Interviewer: A tryptophan on a helix sits at the centre of this site on DNA-damage-inducible protein I, from Enterobacterales. The binder is a nanobody.

The target sequence is: MHVEVTINKSKKLPKGAVPALAVELDKRLKYRWPDIKTNVKLASSDGLSIRGGTSDDREIIEEILQEIWESADDWFQP

The starting binder is: QWQLVESGGGLVQAGGSLRLSCTASGFTIRLPLMGWYRQTAGNEREWVAFIIGERVKDYADSVKGRFTISRDNAKNTVYLQMNSLKPEDTAVYYCATLRRLFSSGYSWGQGTPVTVSS

Predicted complex (target, then binder):
């Protein structure tokens, strides 16, 4: 399964936020899907692209993304 | 229903200081990103500063070294300390948050006007 997250570059985020998010997402998704490939990048629009997996997998991944975002204080150390 | 409420704006002389506050009332979950934008008449809102958690901060170049963002998560409040104010800092200042990373837009407060006289 391949997961790509794009974040609208018009969103102002702190320096280093995107790489740190990429690390945390990869870590949490690999715990559940050890062979998963993940990518996080800036783009002209927000997006979540998943190749492979099920619609249930998509819902779980979306939930994990929101949990990561809400807990940024715990993992994002500049 | 929750909202962002700004306070602390007013009239100040150039070189003076103001402290803006923004409280998220009715909100039960800590907001990961809080920020400040400002707007002059006829222009788009300009980013000023943001904070993630209590420690990750960034500023627009025009305010670096003069403005400091901070927050008190226990009170759901974010602050903007504005020092060495200039007439070009005159604007309506808006508190903003991005509650969901994939939200199409920020949530905004009502704004608090700041006027810096020469």
């Amino acid at each position: 399964m391949h997961v790509e997250v794009t974040i609208n570059k018009s969103k102002k985020l702190p320096k280093g936020a995107v790489p740190a998010l990429a690390v945390e997402l990869d870590k949490r998704l690999k715990y559940r899907w050890p062979d998963i490939k993940t990518n996080v990048k800036l783009a002209s629009s927000d997006g979540l692209s998943i190749r492979g997996g099920t619609s249930d997998d998509r819902e779980i991944i979306e939930e994990i993304l929101q949990e990561i975002w809400e807990s940024a204080d715990d993992w994002f150390q500049p | 229903q929750w909202q962002l409420v700004e306070s602390g704006g007013g009239l100040v002389q150039a070189g003076g200081s103001l402290r803006l506050s923004c409280t998220a009332s009715g909100f039960t979950i800590r907001l990961p990103l809080m920020g400040w934008y400002r707007q002059t008449a006829g222009n788009e809102r300009e980013w000023v500063a943001f904070i993630i958690g209590e420690r990750v901060k960034d500023y627009a170049d025009s305010v670096k070294g003069r403005f400091t963002i901070s927050r008190d998560n226990a009170k759901n409040t974010v602050y903007l300390q504005m020092n060495s104010l200039k007439p070009e800092d005159t604007a309506v200042y808006y508190c903003a948050t991005l509650r969901r990373l994939f939200s199409s837009g920020y949530s905004w407060g009502q704004g608090t006007p700041v006027t810096v006289s020469s």

What surrounds that tryptophan?

Designer: Target Trp69 meets binder Pro32 and Leu33 in CDR1, and Leu98 and Leu101 in CDR3, while CDR2 covers neighbouring target loops. Numbering is sequential along each chain and follows no antibody scheme. Every structure and binding outcome here comes from computation, not experiment. Each mutant alters the template, meaning the best binder so far.

Interviewer: Binder Val56 rests against target Phe76 and Pro78, and binder Leu98 against target Lys11 and Trp69. Should glutamine in place of Val56, with aspartate in place of Leu98, be avoided?

Designer: Yes, predicted binding drops. No reliable bound arrangement emerges. Polar groups may suit these hydrophobic contacts poorly, but either mutation could be responsible.

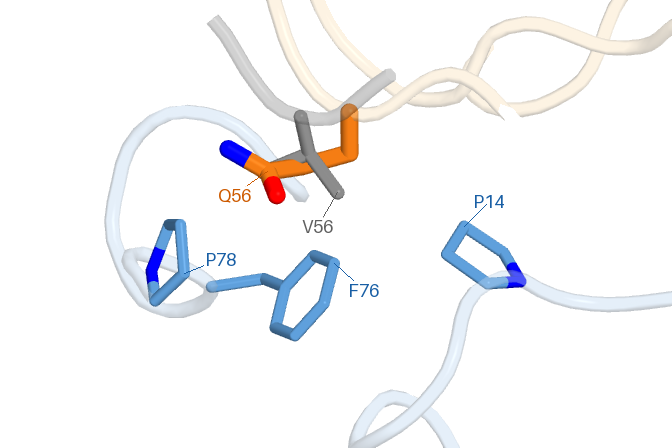
Glutamine (orange) in place of Val56 (gray), with target Pro14, Phe76 and Pro78 (blue). Here and below, any dashes link polar atoms that lie close in one sampled model; a bond that most other predictions lack is treated as absent in the text.

Interviewer: Take arginine in place of Glu54, tyrosine in place of Arg100 and arginine in place of Tyr106. The originals contact target Asp73, Gln66 and Lys12, respectively. If built, would this mutant beat the template?

Designer: Probably not; it is predicted to fall short. Its placement is too uncertain for contacts to explain why.

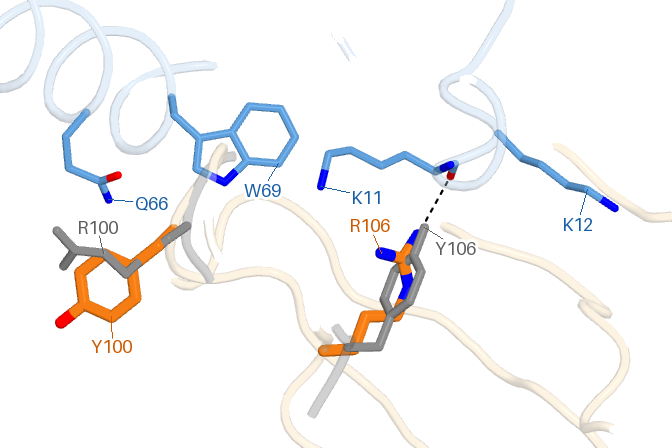
Arginine in place of Tyr106 and tyrosine in place of Arg100, with target Lys12 and Gln66.

Interviewer: Binder Arg100 leans on target Gln66. Should I expect glutamine in place of Arg100 to leave binding intact, or change it?

Designer: Leave it intact, by prediction, and the template stays. Glutamine only grazes target Gln66 and Trp69, suggesting that arginine's packing contributes little.

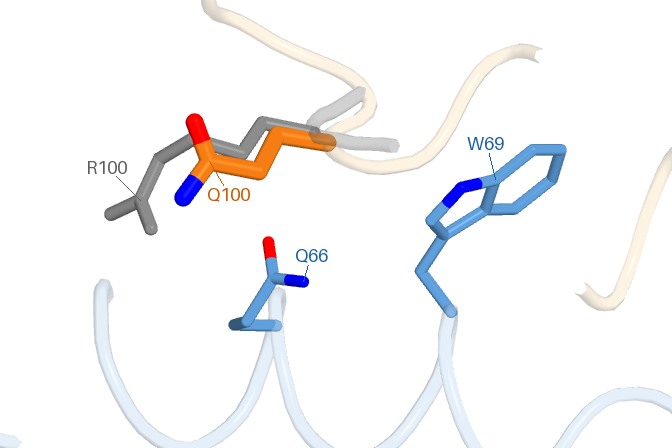
Glutamine in place of Arg100, with target Gln66 and Trp69.

Interviewer: In CDR2, Ile52 touches target Pro14, Ala72 and Phe76. Rate phenylalanine in place of Ile52.

Designer: Beneficial, with a large predicted gain, so this becomes the template. The ring keeps those partners and adds target Trp69 and Asp73. It probably fills the space between helix and loops more completely, although neighbouring contacts also rearrange.

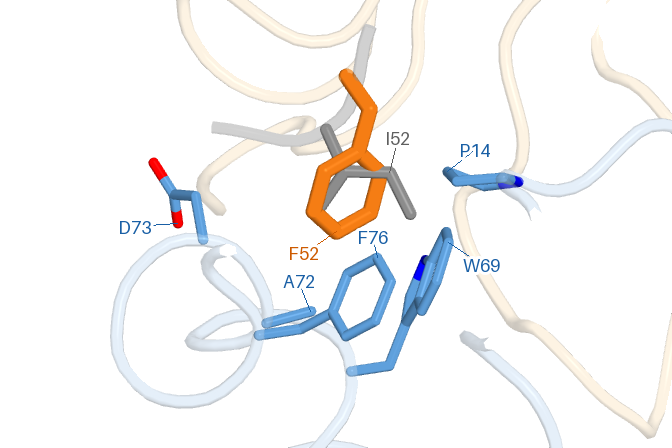
Phenylalanine in place of Ile52, with target Pro14, Trp69, Ala72, Asp73 and Phe76.

Interviewer: Binder Arg30 now forms a salt bridge with target Asp73, Pro32 touches target Trp69 and Ala72, and Tyr106 meets target Lys11 and Lys12. Should I avoid combining lysine in place of Arg30, threonine in place of Pro32 and arginine in place of Tyr106?

Designer: Yes, modelled binding weakens. The arginine hydrogen-bonds to the backbone of both target lysines, but the binder shifts and both mutated CDR1 positions lose steady contact, which may outweigh those bonds.

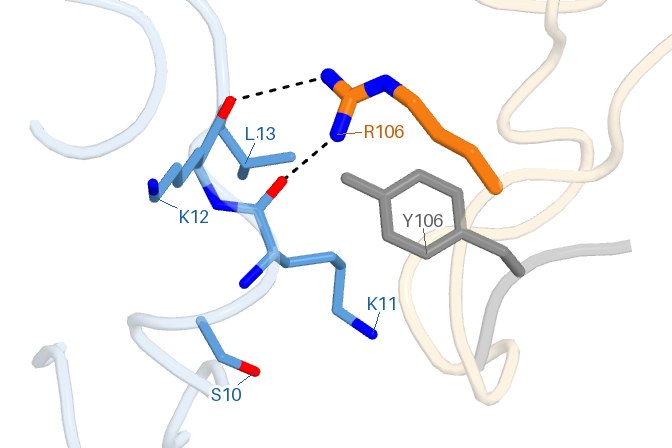
Arginine in place of Tyr106, with target Lys11 and Lys12.

Interviewer: Consider tyrosine in place of Phe50, proline in place of Leu101 and histidine in place of Tyr106. Phe50 covers target Lys12, Leu13 and Pro14; Leu101 touches target Ile7, Leu13 and Trp69; Tyr106 meets the two lysines. Would this outperform the template?

Designer: Probably not; weaker binding is expected. Tyrosine keeps the same partners, but proline loses target Ile7 and Leu13, and histidine has no stable contact. Proline's shorter reach may be part of the cost.

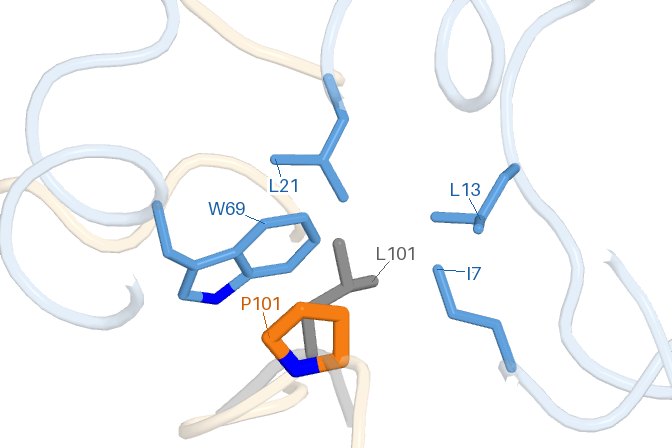
Proline in place of Leu101, with target Ile7, Leu13 and Trp69.

Interviewer: Binder Ile29 touches target Glu70, Phe50 covers the target's Lys12 loop, and Arg99's backbone bonds to target Gln66. Would asparagine in place of Ile29, tryptophan in place of Phe50 and leucine in place of Arg99 change binding?

Designer: Yes, much for the worse, according to the prediction. Asparagine hydrogen-bonds to target Glu70 and tryptophan to the target's Lys12 backbone, but tryptophan packs only against Pro14, and leucine scarcely reaches the helix. The new bonds may not repay the lost contacts.

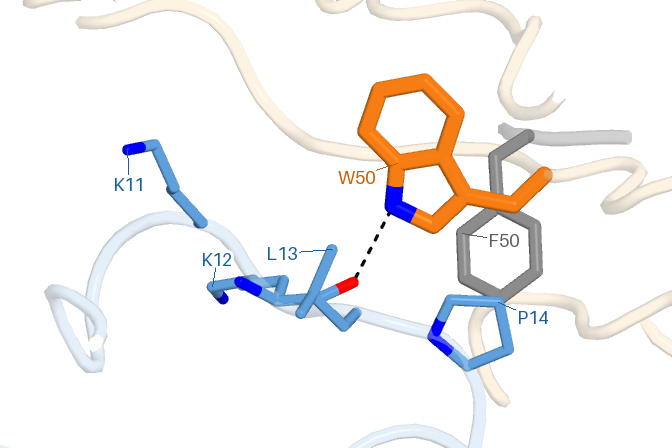
Tryptophan in place of Phe50, with target Lys12, Leu13 and Pro14.

Interviewer: In CDR3, Tyr106 lies against target Lys11 and bonds to the Lys12 backbone. Rate glutamate in place of Tyr106, alone.

Designer: Harmful, with a large predicted loss. Glutamate finds no steady partner, despite the nearby lysines, and contacts shift elsewhere. Those changes don't fully explain a drop this size.

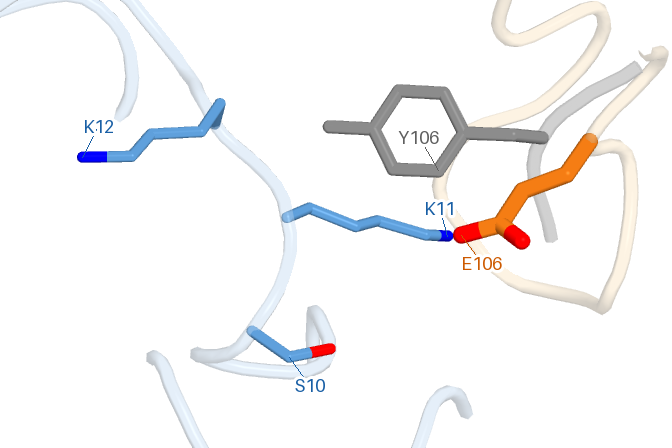
Glutamate in place of Tyr106, with target Ser10, Lys11 and Lys12.

Interviewer: Binder Ile29 touches target Glu70, Glu54 has no stable partner, and Phe102 meets target Val5, Leu48 and Leu65. Should I avoid glycine in place of Ile29, serine in place of Glu54 and leucine in place of Phe102?

Designer: No, together they boost predicted binding, and all enter the template. Glycine makes no steady contact, serine hydrogen-bonds to target Asp73, and leucine fits against target Val5, Asp46 and Leu65. Removing a negative charge near Asp73 plausibly helps, though no mutation earns the credit alone.

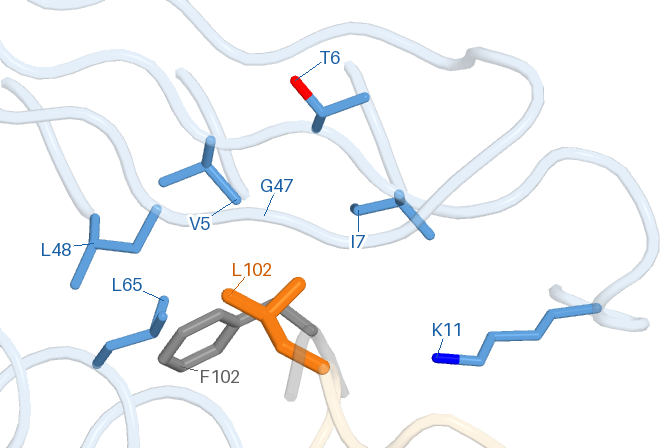
Leucine in place of Phe102, with target Val5, Leu48 and Leu65.

Interviewer: Now take phenylalanine in place of Leu101, isoleucine in place of Leu102 and aspartate in place of Ser103. Leu101 touches target Ile7, Leu21 and Trp69, Leu102 has the partners just named, and Ser103's backbone bonds to target Lys11. Would this mutant bind better?

Designer: Probably not; it is predicted to trail the template. Phenylalanine retains its predecessor's partners, but isoleucine only skims the surface and aspartate brushes target Asp46. Looser packing and like charges could both contribute.

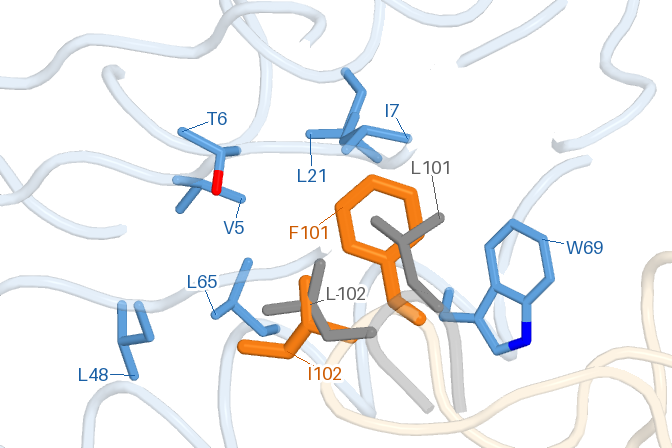
Phenylalanine in place of Leu101 and isoleucine in place of Leu102, with target Val5, Ile7, Leu65 and Trp69.

Interviewer: Binder Arg99 bonds through its backbone to target Gln66 and Trp69, and Tyr106 bonds to target Lys12. Would proline in place of Arg99, with asparagine in place of Tyr106, leave binding intact or change it?

Designer: Change it for the better, as modelled, and both carry forward. Proline keeps the backbone bonds, while asparagine has no lasting contact. Proline may stiffen CDR3 in a useful shape, but its effect isn't isolated.

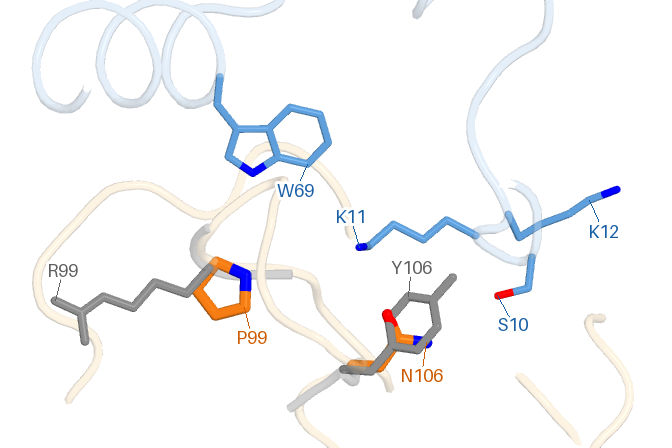
Proline in place of Arg99 and asparagine in place of Tyr106, with target Lys12 and Trp69.

Interviewer: Binder Leu101 sits among target Ile7, Leu21 and Trp69, its backbone bonded to target Lys11. Rate tryptophan in place of Leu101.

Designer: Very harmful, the prediction says. Tryptophan reaches target Val5 and Leu65, which binder Leu102 loses, and gives up Leu21 and the Lys11 bond. Its bulk seems to displace its neighbour.

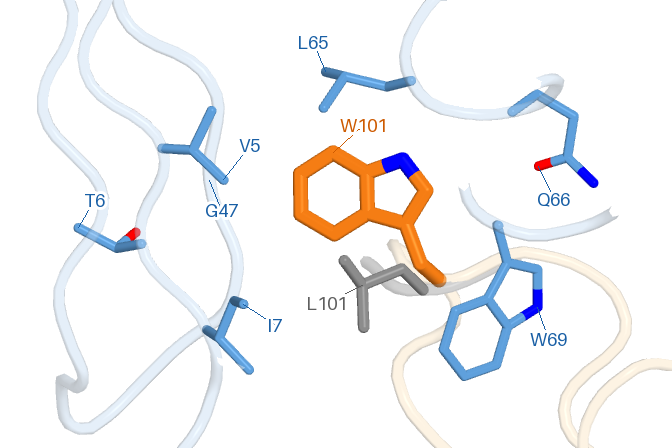
Tryptophan in place of Leu101, with target Val5, Ile7, Leu65 and Trp69.

Interviewer: Binder Leu102 contacts target Val5, Asp46 and Leu65. Should tyrosine in place of Leu102 be avoided?

Designer: Yes, computed binding falls. Tyrosine gains hydrogen bonds with target Gly47 and Glu62 and lies against Leu48 and Leu65, but leaves Val5 and Asp46. Leucine's shape apparently suits this patch better than a long, polar-tipped ring.

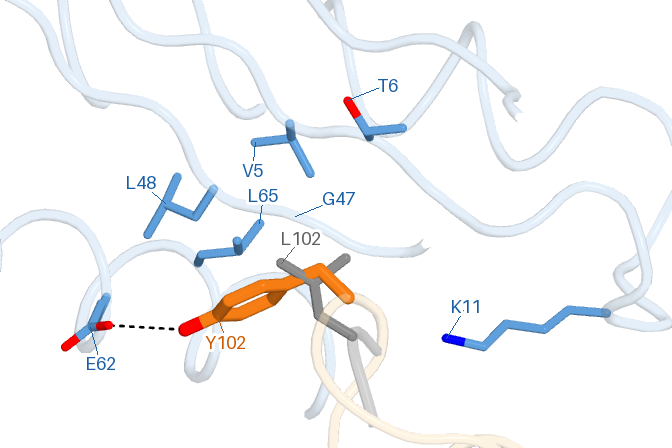
Tyrosine in place of Leu102, with target Val5, Gly47, Glu62 and Leu65.

Interviewer: Binder Pro32 rests on target Trp69 and Glu70, and Phe50 spans target Lys12 to Pro14. Would phenylalanine in place of Pro32, with asparagine in place of Phe50, beat the template?

Designer: Probably not; it is expected to fall far short. Phenylalanine adds target Ser71 and Ala72, but asparagine offers only a bond to the target's Lys12 backbone. Losing aromatic cover over that loop is one plausible cause.

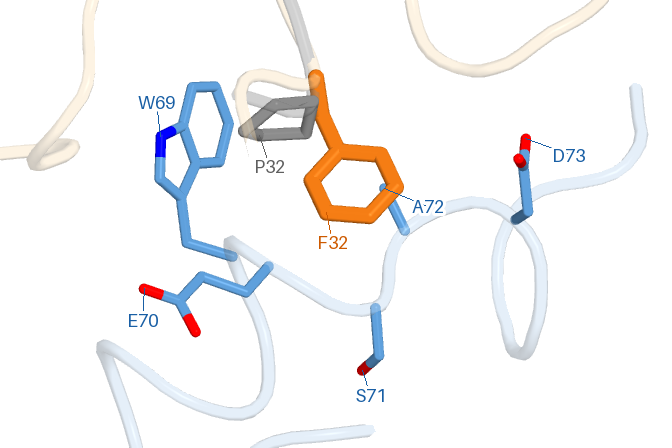
Phenylalanine in place of Pro32, with target Trp69, Glu70, Ser71 and Ala72.

Interviewer: Return to binder Leu101, among target Ile7, Leu21 and Trp69. Should isoleucine in place of Leu101 preserve binding or alter it?

Designer: Predicted binding is about the same, so the template keeps leucine. Isoleucine trades target Leu21 for Leu13 and Leu65, retaining Ile7, Trp69 and the Lys11 bond. Similar size and hydrophobicity probably explain the tolerance.

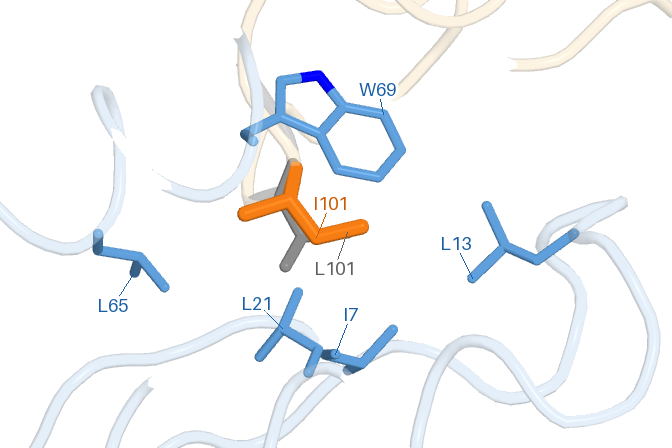
Isoleucine in place of Leu101, with target Ile7, Leu13, Leu65 and Trp69.

Interviewer: Binder Gly29 grazes target Glu70, Val56 meets target Phe76 and Pro78, and Leu102 covers the target's Val5 patch. Rate lysine in place of Gly29, phenylalanine in place of Val56 and asparagine in place of Leu102.

Designer: Most likely harmful to predicted binding. Lysine still hardly engages, phenylalanine adds target Pro14, and asparagine bonds to target Gly47. Setting a polar amide against target Val5 and Leu65 may cost more than those additions return.

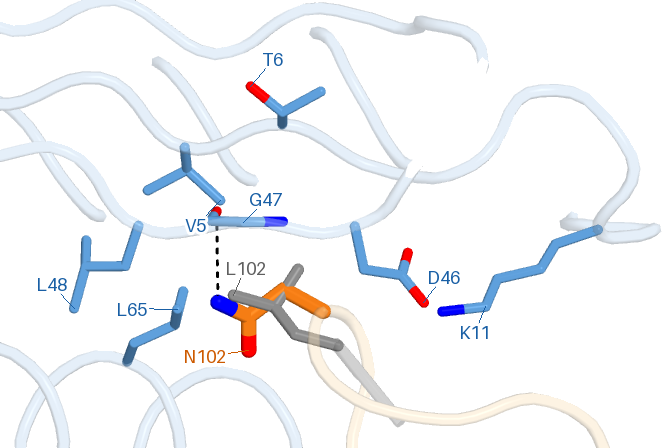
Asparagine in place of Leu102, with target Val5, Gly47 and Leu65.

Interviewer: With binder Pro32 against target Trp69 and Glu70, should tyrosine in place of Pro32 be avoided?

Designer: Yes, expected binding declines. Tyrosine touches and hydrogen-bonds to Glu70 but loses Trp69. Compact proline probably fits this helix face better, and may also shape CDR1.

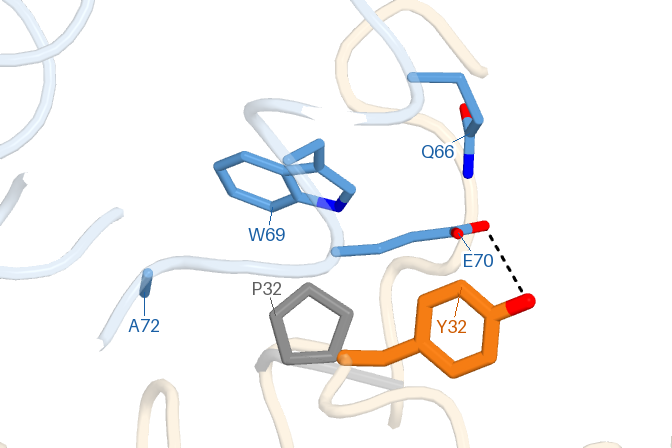
Tyrosine in place of Pro32, with target Trp69 and Glu70.

Interviewer: In CDR2, Phe50 spans target Lys12 to Pro14, Gly53 brushes target Ala72 and Asp73, and Val56 meets target Phe76 and Pro78. Would leucine in place of Phe50, asparagine in place of Gly53 and leucine in place of Val56 surpass the template?

Designer: Probably not; modelled binding is weaker. Binder Leu50 keeps only target Lys12, while Leu56 picks up target Pro14. Asparagine bonds to target Asp73, but binder Ser54 loses its bonds there. The gains seem merely to replace existing contacts while loop coverage thins.

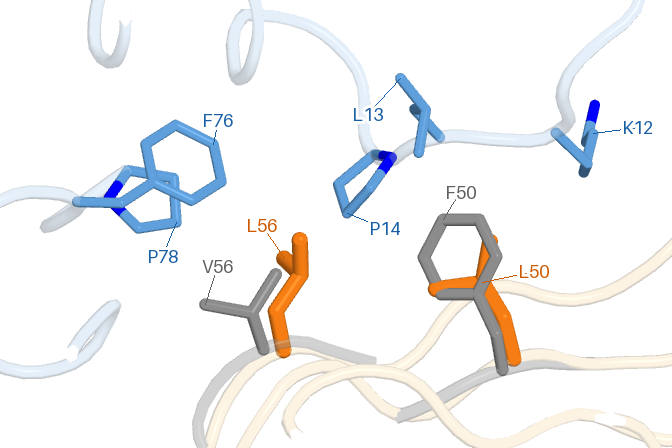
Leucine in place of both Val56 and Phe50, with target Lys12, Pro14, Phe76 and Pro78.

Interviewer: Which design ranks best overall?

Designer: The template carrying Gly29, Phe52, Ser54, Pro99, Leu102 and Asn106. It has a confidently modelled interface and is predicted to bind far better than the start.

Its sequence is: QWQLVESGGGLVQAGGSLRLSCTASGFTGRLPLMGWYRQTAGNEREWVAFIFGSRVKDYADSVKGRFTISRDNAKNTVYLQMNSLKPEDTAVYYCATLPRLLSSGNSWGQGTPVTVSS

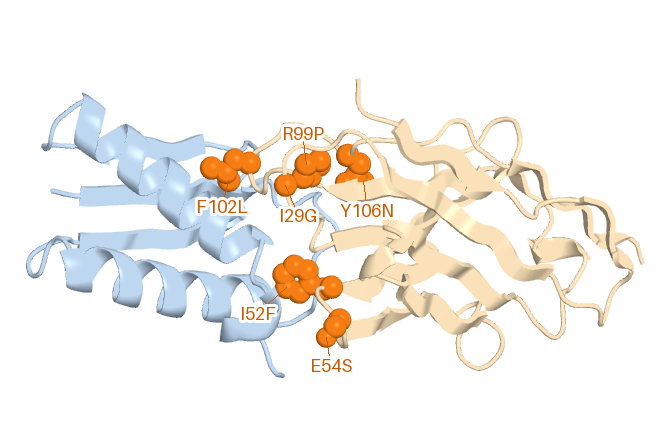
The final complex, with the target pale blue, the binder pale orange and side chains that differ from the start as orange spheres.

Interviewer: What does this target want from a binder?

Designer: The predictions favor closely fitted hydrophobic groups around target Trp69: phenylalanine at binder position 52, proline at 32, and leucine or isoleucine at 101. Beside these, leucine at 102 covers target Val5 and Leu65.

On evidence from combined mutations, they also favor binder Phe50 over the target's Lys12 loop, nonpolar Val56 and Leu98, serine at 54 facing target Asp73, and proline at 99 paired with asparagine at 106. Binder position 100 tolerates glutamine.

They disfavor tryptophan at binder position 101, tyrosine at 32 or 102, and glutamate at 106. Above all, they argue against giving up snug hydrophobic packing for an extra hydrogen bond.